# Substitutions in a minibinder against a putative Rhodobacterales kinase

The surface this binder covers is a patch of neighboring helices on a putative kinase from Rhodobacterales. Leucine, phenylalanine and valine side chains make much of it hydrophobic, with polar and positively charged residues alongside. The binder is a helical minibinder of 94 residues. All structures and binding changes here are computed predictions, not experimental observations.

Target sequence: MSAPMHSEKLREGLQALRDGFLERVTARCLAIEGILAELDGSDEGHVAEADREAIQQHAHKTAGVAATFGFSVLGEKALAVEQLMTRADGTLPWSVARPEIEALLDEMEDALDEFS

Starting binder: SDEEEAEEIVEILESVLKDPEKNEAKLRKFLASFVNPEKSEEMLESFVEFPELGREVIELLKEILERIPDLDEDHKELIKLIIKEIEEELKKAQ

Predicted starting complex, target first:
Amino acid sequence: MSAPMHSEKLREGLQALRDGFLERVTARCLAIEGILAELDGSDEGHVAEADREAIQQHAHKTAGVAATFGFSVLGEKALAVEQLMTRADGTLPWSVARPEIEALLDEMEDALDEFS
Amino acid sequence: SDEEEAEEIVEILESVLKDPEKNEAKLRKFLASFVNPEKSEEMLESFVEFPELGREVIELLKEILERIPDLDEDHKELIKLIIKEIEEELKKAQ
Repeated sequence: MSAPMHSEKLREGLQALRDGFLERVTARCLAIEGILAELDGSDEGHVAEADREAIQQHAHKTAGVAATFGFSVLGEKALAVEQLMTRADGTLPWSVARPEIEALLDEMEDALDEFS
Repeated sequence: SDEEEAEEIVEILESVLKDPEKNEAKLRKFLASFVNPEKSEEMLESFVEFPELGREVIELLKEILERIPDLDEDHKELIKLIIKEIEEELKKAQ
């Protein structure tokens, strides 16, 4: 019935772009996990500016693209973290930030489980 | 109709060029549709049936790449792939 409307090349190109996005999600997940690991389980104190900026950028880049490749929940969690980091004025406690960041990490891991 | 579908895509891309910040969601929705194989097949069929509109989509996508400097790199590469695919389909349909 249908003629081939997609070339094998188109399908491979789309898959390569999706895989590239997920590779970048892997790197962002590891970077954010590294930041949290330095807290040694403590939620005392505020998010340092360097950590705020790094997490904001990772979340921003993820939020901008995730829904395009079908990862809508990942995009929602990334947007929430991005907005939290953007609103921070040097007084954002880790006790507030950590749960939102961990929700984002959970969705990153879910998306990566679909990465073949 | 296929013509109305192609015209709607042209209108979406034109609005993105007029005000990229206000229409970012429309661009993302268009891009997500192309990633979906069934929807991209429908769009390509419409462009083949109405090749003047397909060529207009190509021109608008090229302008988006040139004029929107903040576009995410993943989206830029997807747009380049879309342009290439439309060009190839129009050439095959000649």

Each mutant is compared with the parent sequence, meaning the best design up to that point.

## V35A

Binder V35, in helix 2, rests against target F69. V35A is predicted to be favorable for binding. Alanine still reaches F69, so a smaller side chain may simply fit this spot more comfortably. The substitution joins the parent sequence.

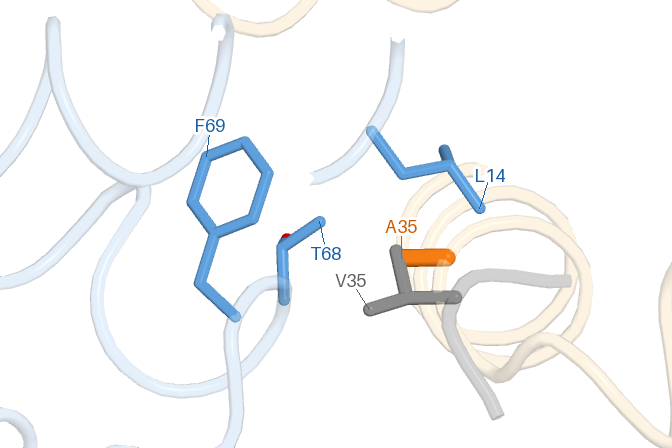
V35A, with the old side chain in gray, the new one in orange, and target L14, T68 and F69 in blue. The close-ups each come from a single predicted structure, whose polar contacts are dashed; only those that persist from model to model count as bonds in the text.

## E85D

In binder helix 5, E85 lies against target L10 and is shortened to aspartate. The predicted outcome for binding is a decline. D85 still touches L10, but binder A32 loses its contact with target T68. The shorter side chain may shift how the binder sits, and E85 stays.

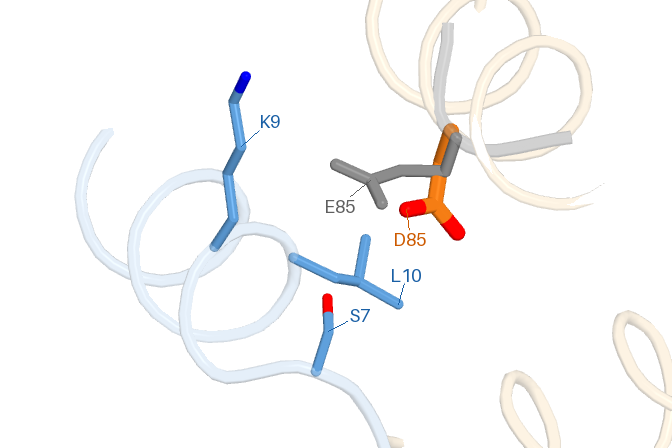
E85D with target S7, K9 and L10.

## E41Q

Binder E41, in helix 3, touches and hydrogen-bonds to target S7 and forms a salt bridge with target R11. Consider E41Q, which tends to leave predicted binding alone. Glutamine holds no steady contact, while binder E88 gains a salt bridge to target K9. Either that compensates or the original contacts contribute little. The parent sequence is unchanged.

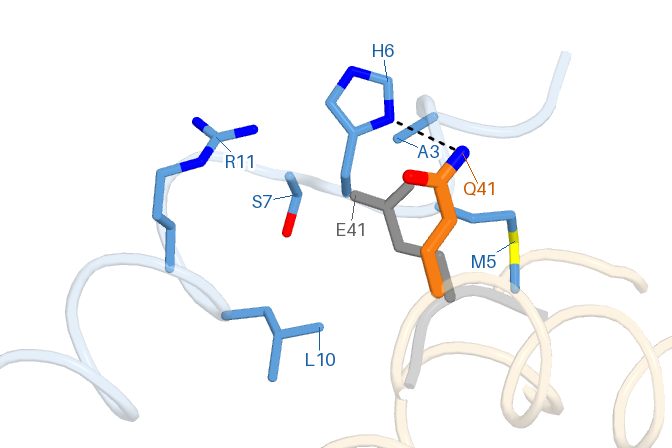
E41Q with target residues including S7, L10 and R11.

## L81I

Binder L81, in helix 5, sits against target G13, L14 and L17. L81I is predicted to be strongly unfavorable. Isoleucine keeps G13 and L17 but loses L14, and binder E41 gives up its hydrogen bond to target S7 while gaining contact with target H6. Branching next to the backbone probably gives the wrong shape for this patch, despite similar hydrophobicity. The mutant is dropped.

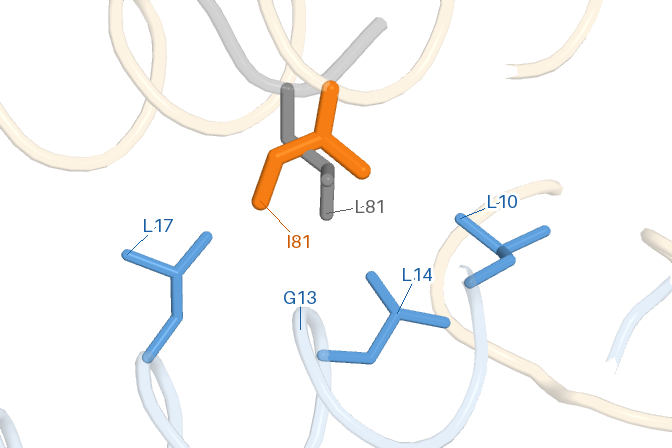
L81I with target L10, G13, L14 and L17.

## E85V

Binder E85, the glutamate beside target L10, now becomes valine. The computed result is weaker binding. Valine retains L10, and binder L44 and E88 pick up target H6 and K9, respectively. As with aspartate, however, binder A32 comes away from target T68. Both replacements are shorter and less suited to a helix, which may explain why glutamate does better. E85 is kept.

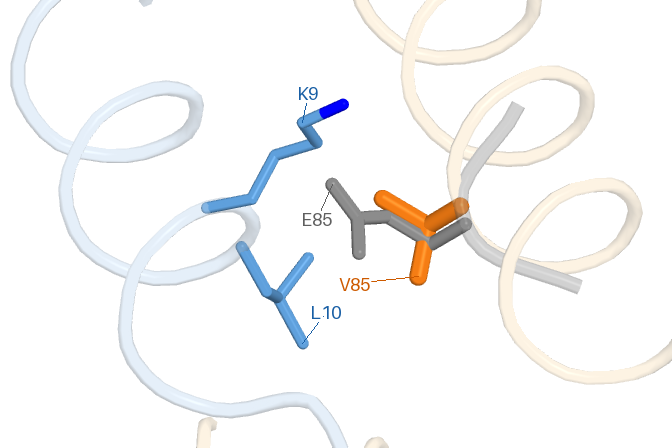
E85V with target K9 and L10.

## E41D

Take E41D, which shortens the binder side chain that meets target S7 and R11. It tends to leave modelled binding where it is. Aspartate preserves both the hydrogen bond and the salt bridge, though it no longer nestles against S7. The extra length appears to matter little, and the substitution is not adopted.

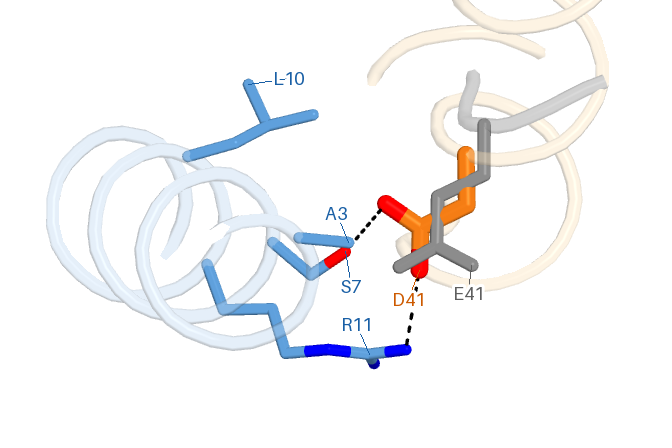
E41D with target A3, S7, L10 and R11.

## R28Q

Binder R28, in helix 2, only grazes target G64. R28Q is neutral for predicted binding. Glutamine brushes target A67 and T68 instead, and trading one marginal contact for another probably changes little. R28 stays.

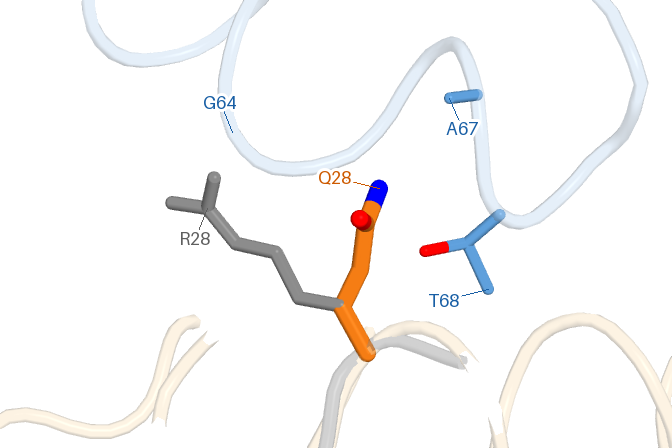
R28Q with target G64, A67 and T68.

## E77N

Binder E77, a helix 5 residue in faint contact with target L17, is changed to asparagine. The predicted outcome is essentially no change. N77 touches L17 just as lightly, suggesting a peripheral role. A salt bridge appears between binder E88 and target K9 without evident benefit, and the parent sequence stands.

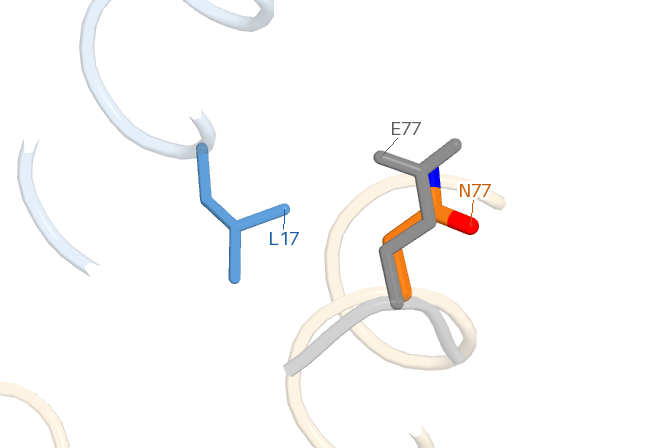
E77N with target L17.

## E41L

Consider E41L, which puts a hydrophobic side chain where the binder makes polar bonds to target S7 and R11. Predicted binding stays about level. Leucine merely skims target H6, S7 and L10. With glutamine, aspartate and leucine all tolerated, the bonds at this position seem to add little, perhaps because water competes for them. E41 remains.

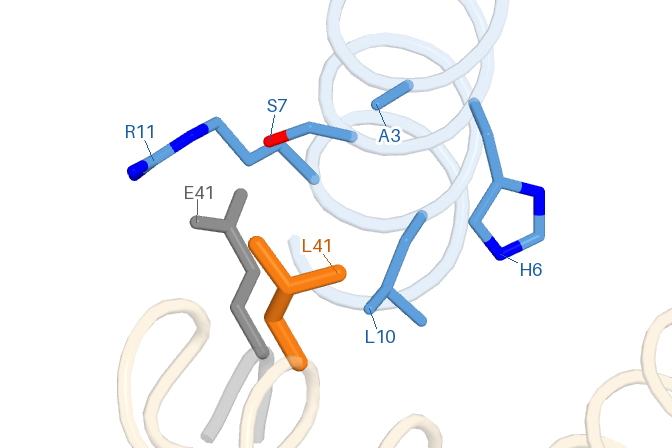
E41L with target residues including H6, S7, L10 and R11.

## A35W

Binder A35, the alanine introduced earlier, contacts target F69. A35W is predicted to be unfavorable for binding. Tryptophan reaches target L14, R18 and F69 and hydrogen-bonds to the backbone of target T68. Binder F34 also gains target L14, and binder D74 gains target F69.

Those added contacts do not explain the decline. Since alanine beats both valine and tryptophan, a reasonable inference is that bulk here interferes with how the binder settles against the target. A35 is retained.

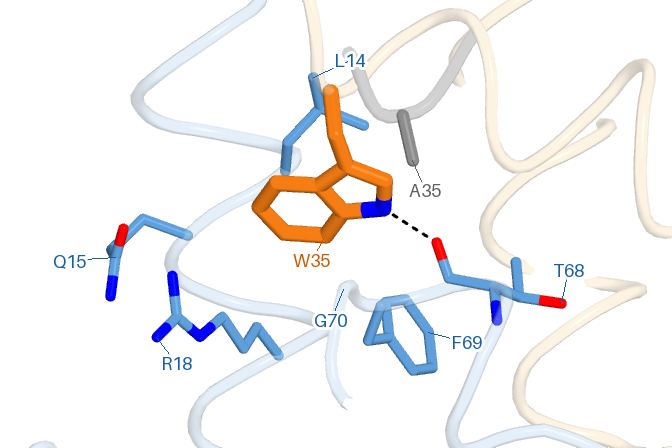
A35W with target residues including L14, R18, T68 and F69.

## L78Q

In binder helix 5, L78 presses against target L17 and is replaced by glutamine. The outcome is a steep decline in predicted binding. The mutant cannot be placed on the target with confidence, so its contacts are unknown. A likely cause is the cost of burying a polar amide against a hydrophobic surface. L78 stays.

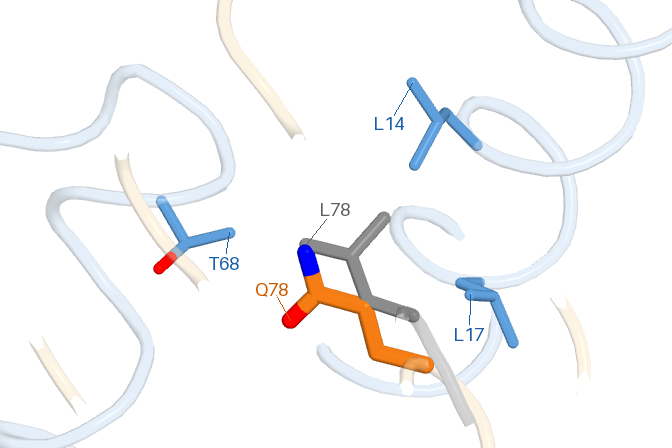
L78Q with target L14, L17 and T68.

## F50H

Binder F50 lies in a loop and has no consistent contact with the target. Consider F50H, which tends to leave computed binding unchanged. Histidine does not engage the target either, which probably explains the indifference. The substitution is not carried forward.

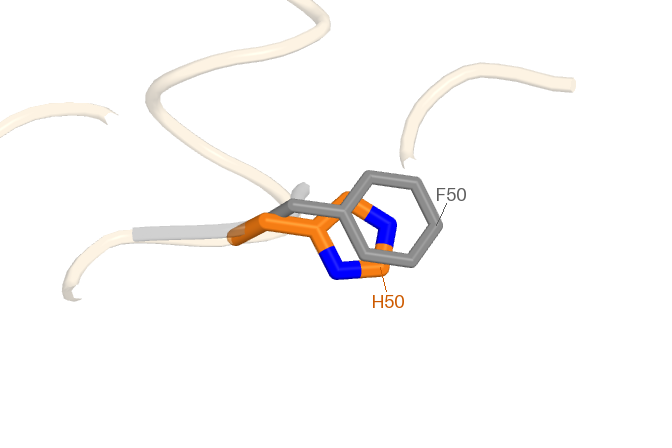
F50H, with no target residue close enough to be drawn.

## L81F

Binder L81 meets target G13, L14 and L17 in the parent sequence. L81F is favorable for predicted binding. Phenylalanine keeps those partners and adds target L10, which leucine also touches in the starting design. Glycine has no side chain, so G13 plausibly leaves a shallow hollow among the leucines that a flat ring covers well. Together with the isoleucine result, this suggests that shape matters here. F81 joins A35 in the parent sequence.

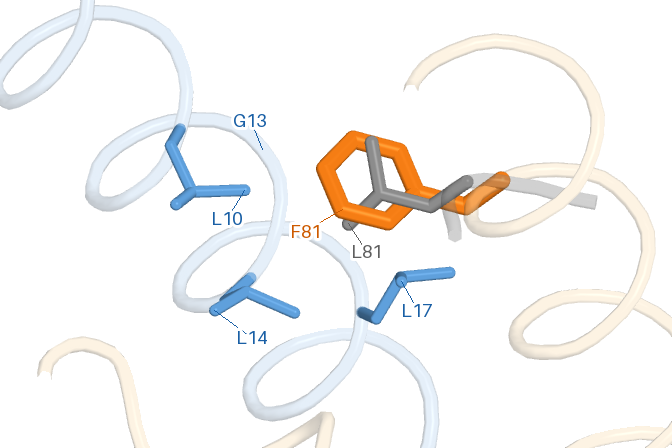
L81F with target L10, G13, L14 and L17.

## K18D

The charge is reversed at binder K18, a helix 1 residue with no lasting target contact. The modelled outcome is no appreciable change in binding. Aspartate finds no partner either, and is probably too distant for its charge to matter. K18 is kept.

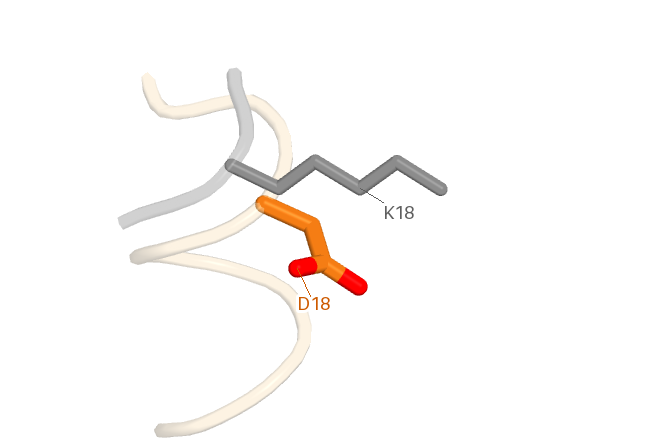
K18D, with no target residue near enough to show.

## E77N in the F81 background

Take E77N again, now with F81 present and binder E77 still just brushing target L17. It tends to leave predicted binding alone. Asparagine grazes target L17 and R24, apparently too lightly to count. The parent sequence keeps E77.

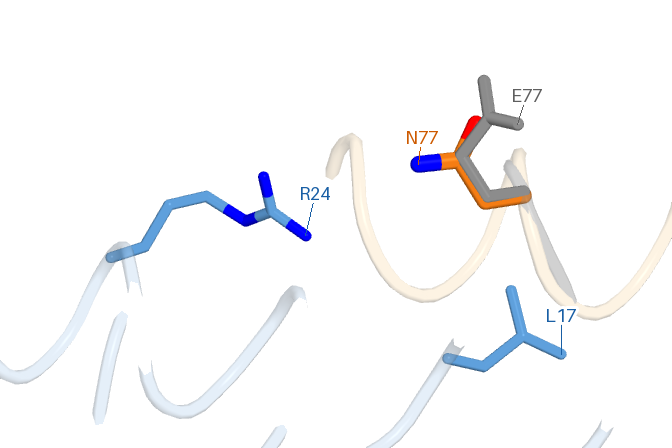
E77N with target L17 and R24.

## K76Q

Binder K76 belongs to helix 5 but makes no stable contact with the target. K76Q is predicted to be neutral. Glutamine makes none either, although nearby binder E73 now leans on target R24 and forms a salt bridge with it. That pair may be too exposed to add much, and K76 stays.

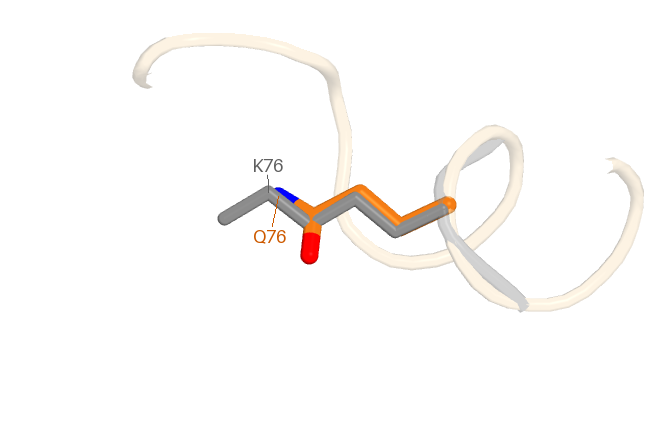
K76Q, with no target residue within drawing range.

## D74P

Binder D74, early in helix 5, touches target F21 and V65 and forms a salt bridge with target R24. It is changed to proline, and the predicted outcome for binding is about the same. P74 rests against R24 and V65, losing the salt bridge and F21, while binder R28 loses contact with target G64. Proline is often tolerated in the first turn of a helix, and its rigid, nonpolar ring may offset the losses. D74 is retained.

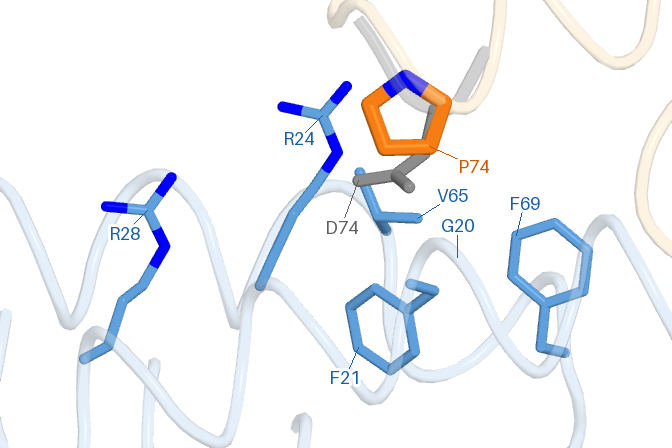
D74P with target residues including F21, R24 and V65.

## The resulting design

The best design overall carries V35A and L81F. It is predicted to bind better than the starting binder, and its interface is modelled with confidence.

Final binder: SDEEEAEEIVEILESVLKDPEKNEAKLRKFLASFANPEKSEEMLESFVEFPELGREVIELLKEILERIPDLDEDHKELIKFIIKEIEEELKKAQ

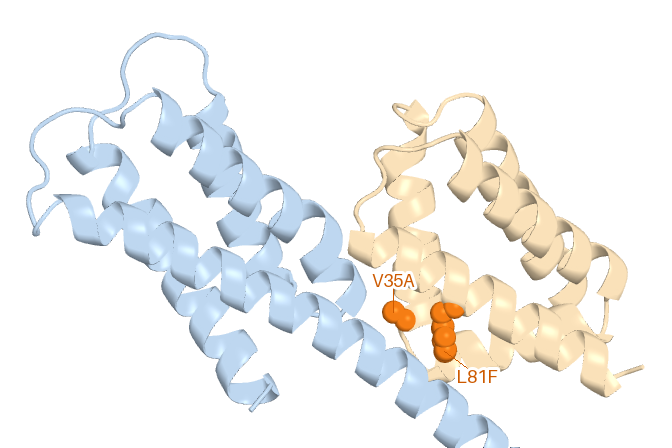
The whole final complex, with the target in pale blue, the binder in pale orange, and the side chains changed by V35A and L81F as orange spheres.

## What this target wants from a binder

The predictions favor a hydrophobic face on binder helix 5 laid against target L10, G13, L14 and L17. Leucine at binder position 78 and phenylalanine at 81 appear to carry this contact, and glutamate at 85 does better than either shorter replacement. On binder helix 2, a small alanine at 35 is preferred opposite target F69. Binder A32, D72 and H75 cover target V65 and T68 in the model, though no mutant tests them directly.

Salt bridges look less important, since those from binder positions 41 and 74 can each be lost at little predicted cost. Binder positions 18, 28, 50, 76 and 77 also tolerate the substitutions tried.

The changes to avoid, by these predictions, are above all a polar side chain such as glutamine at binder position 78 and β-branched isoleucine at 81, followed by bulk at 35 and aspartate or valine at 85.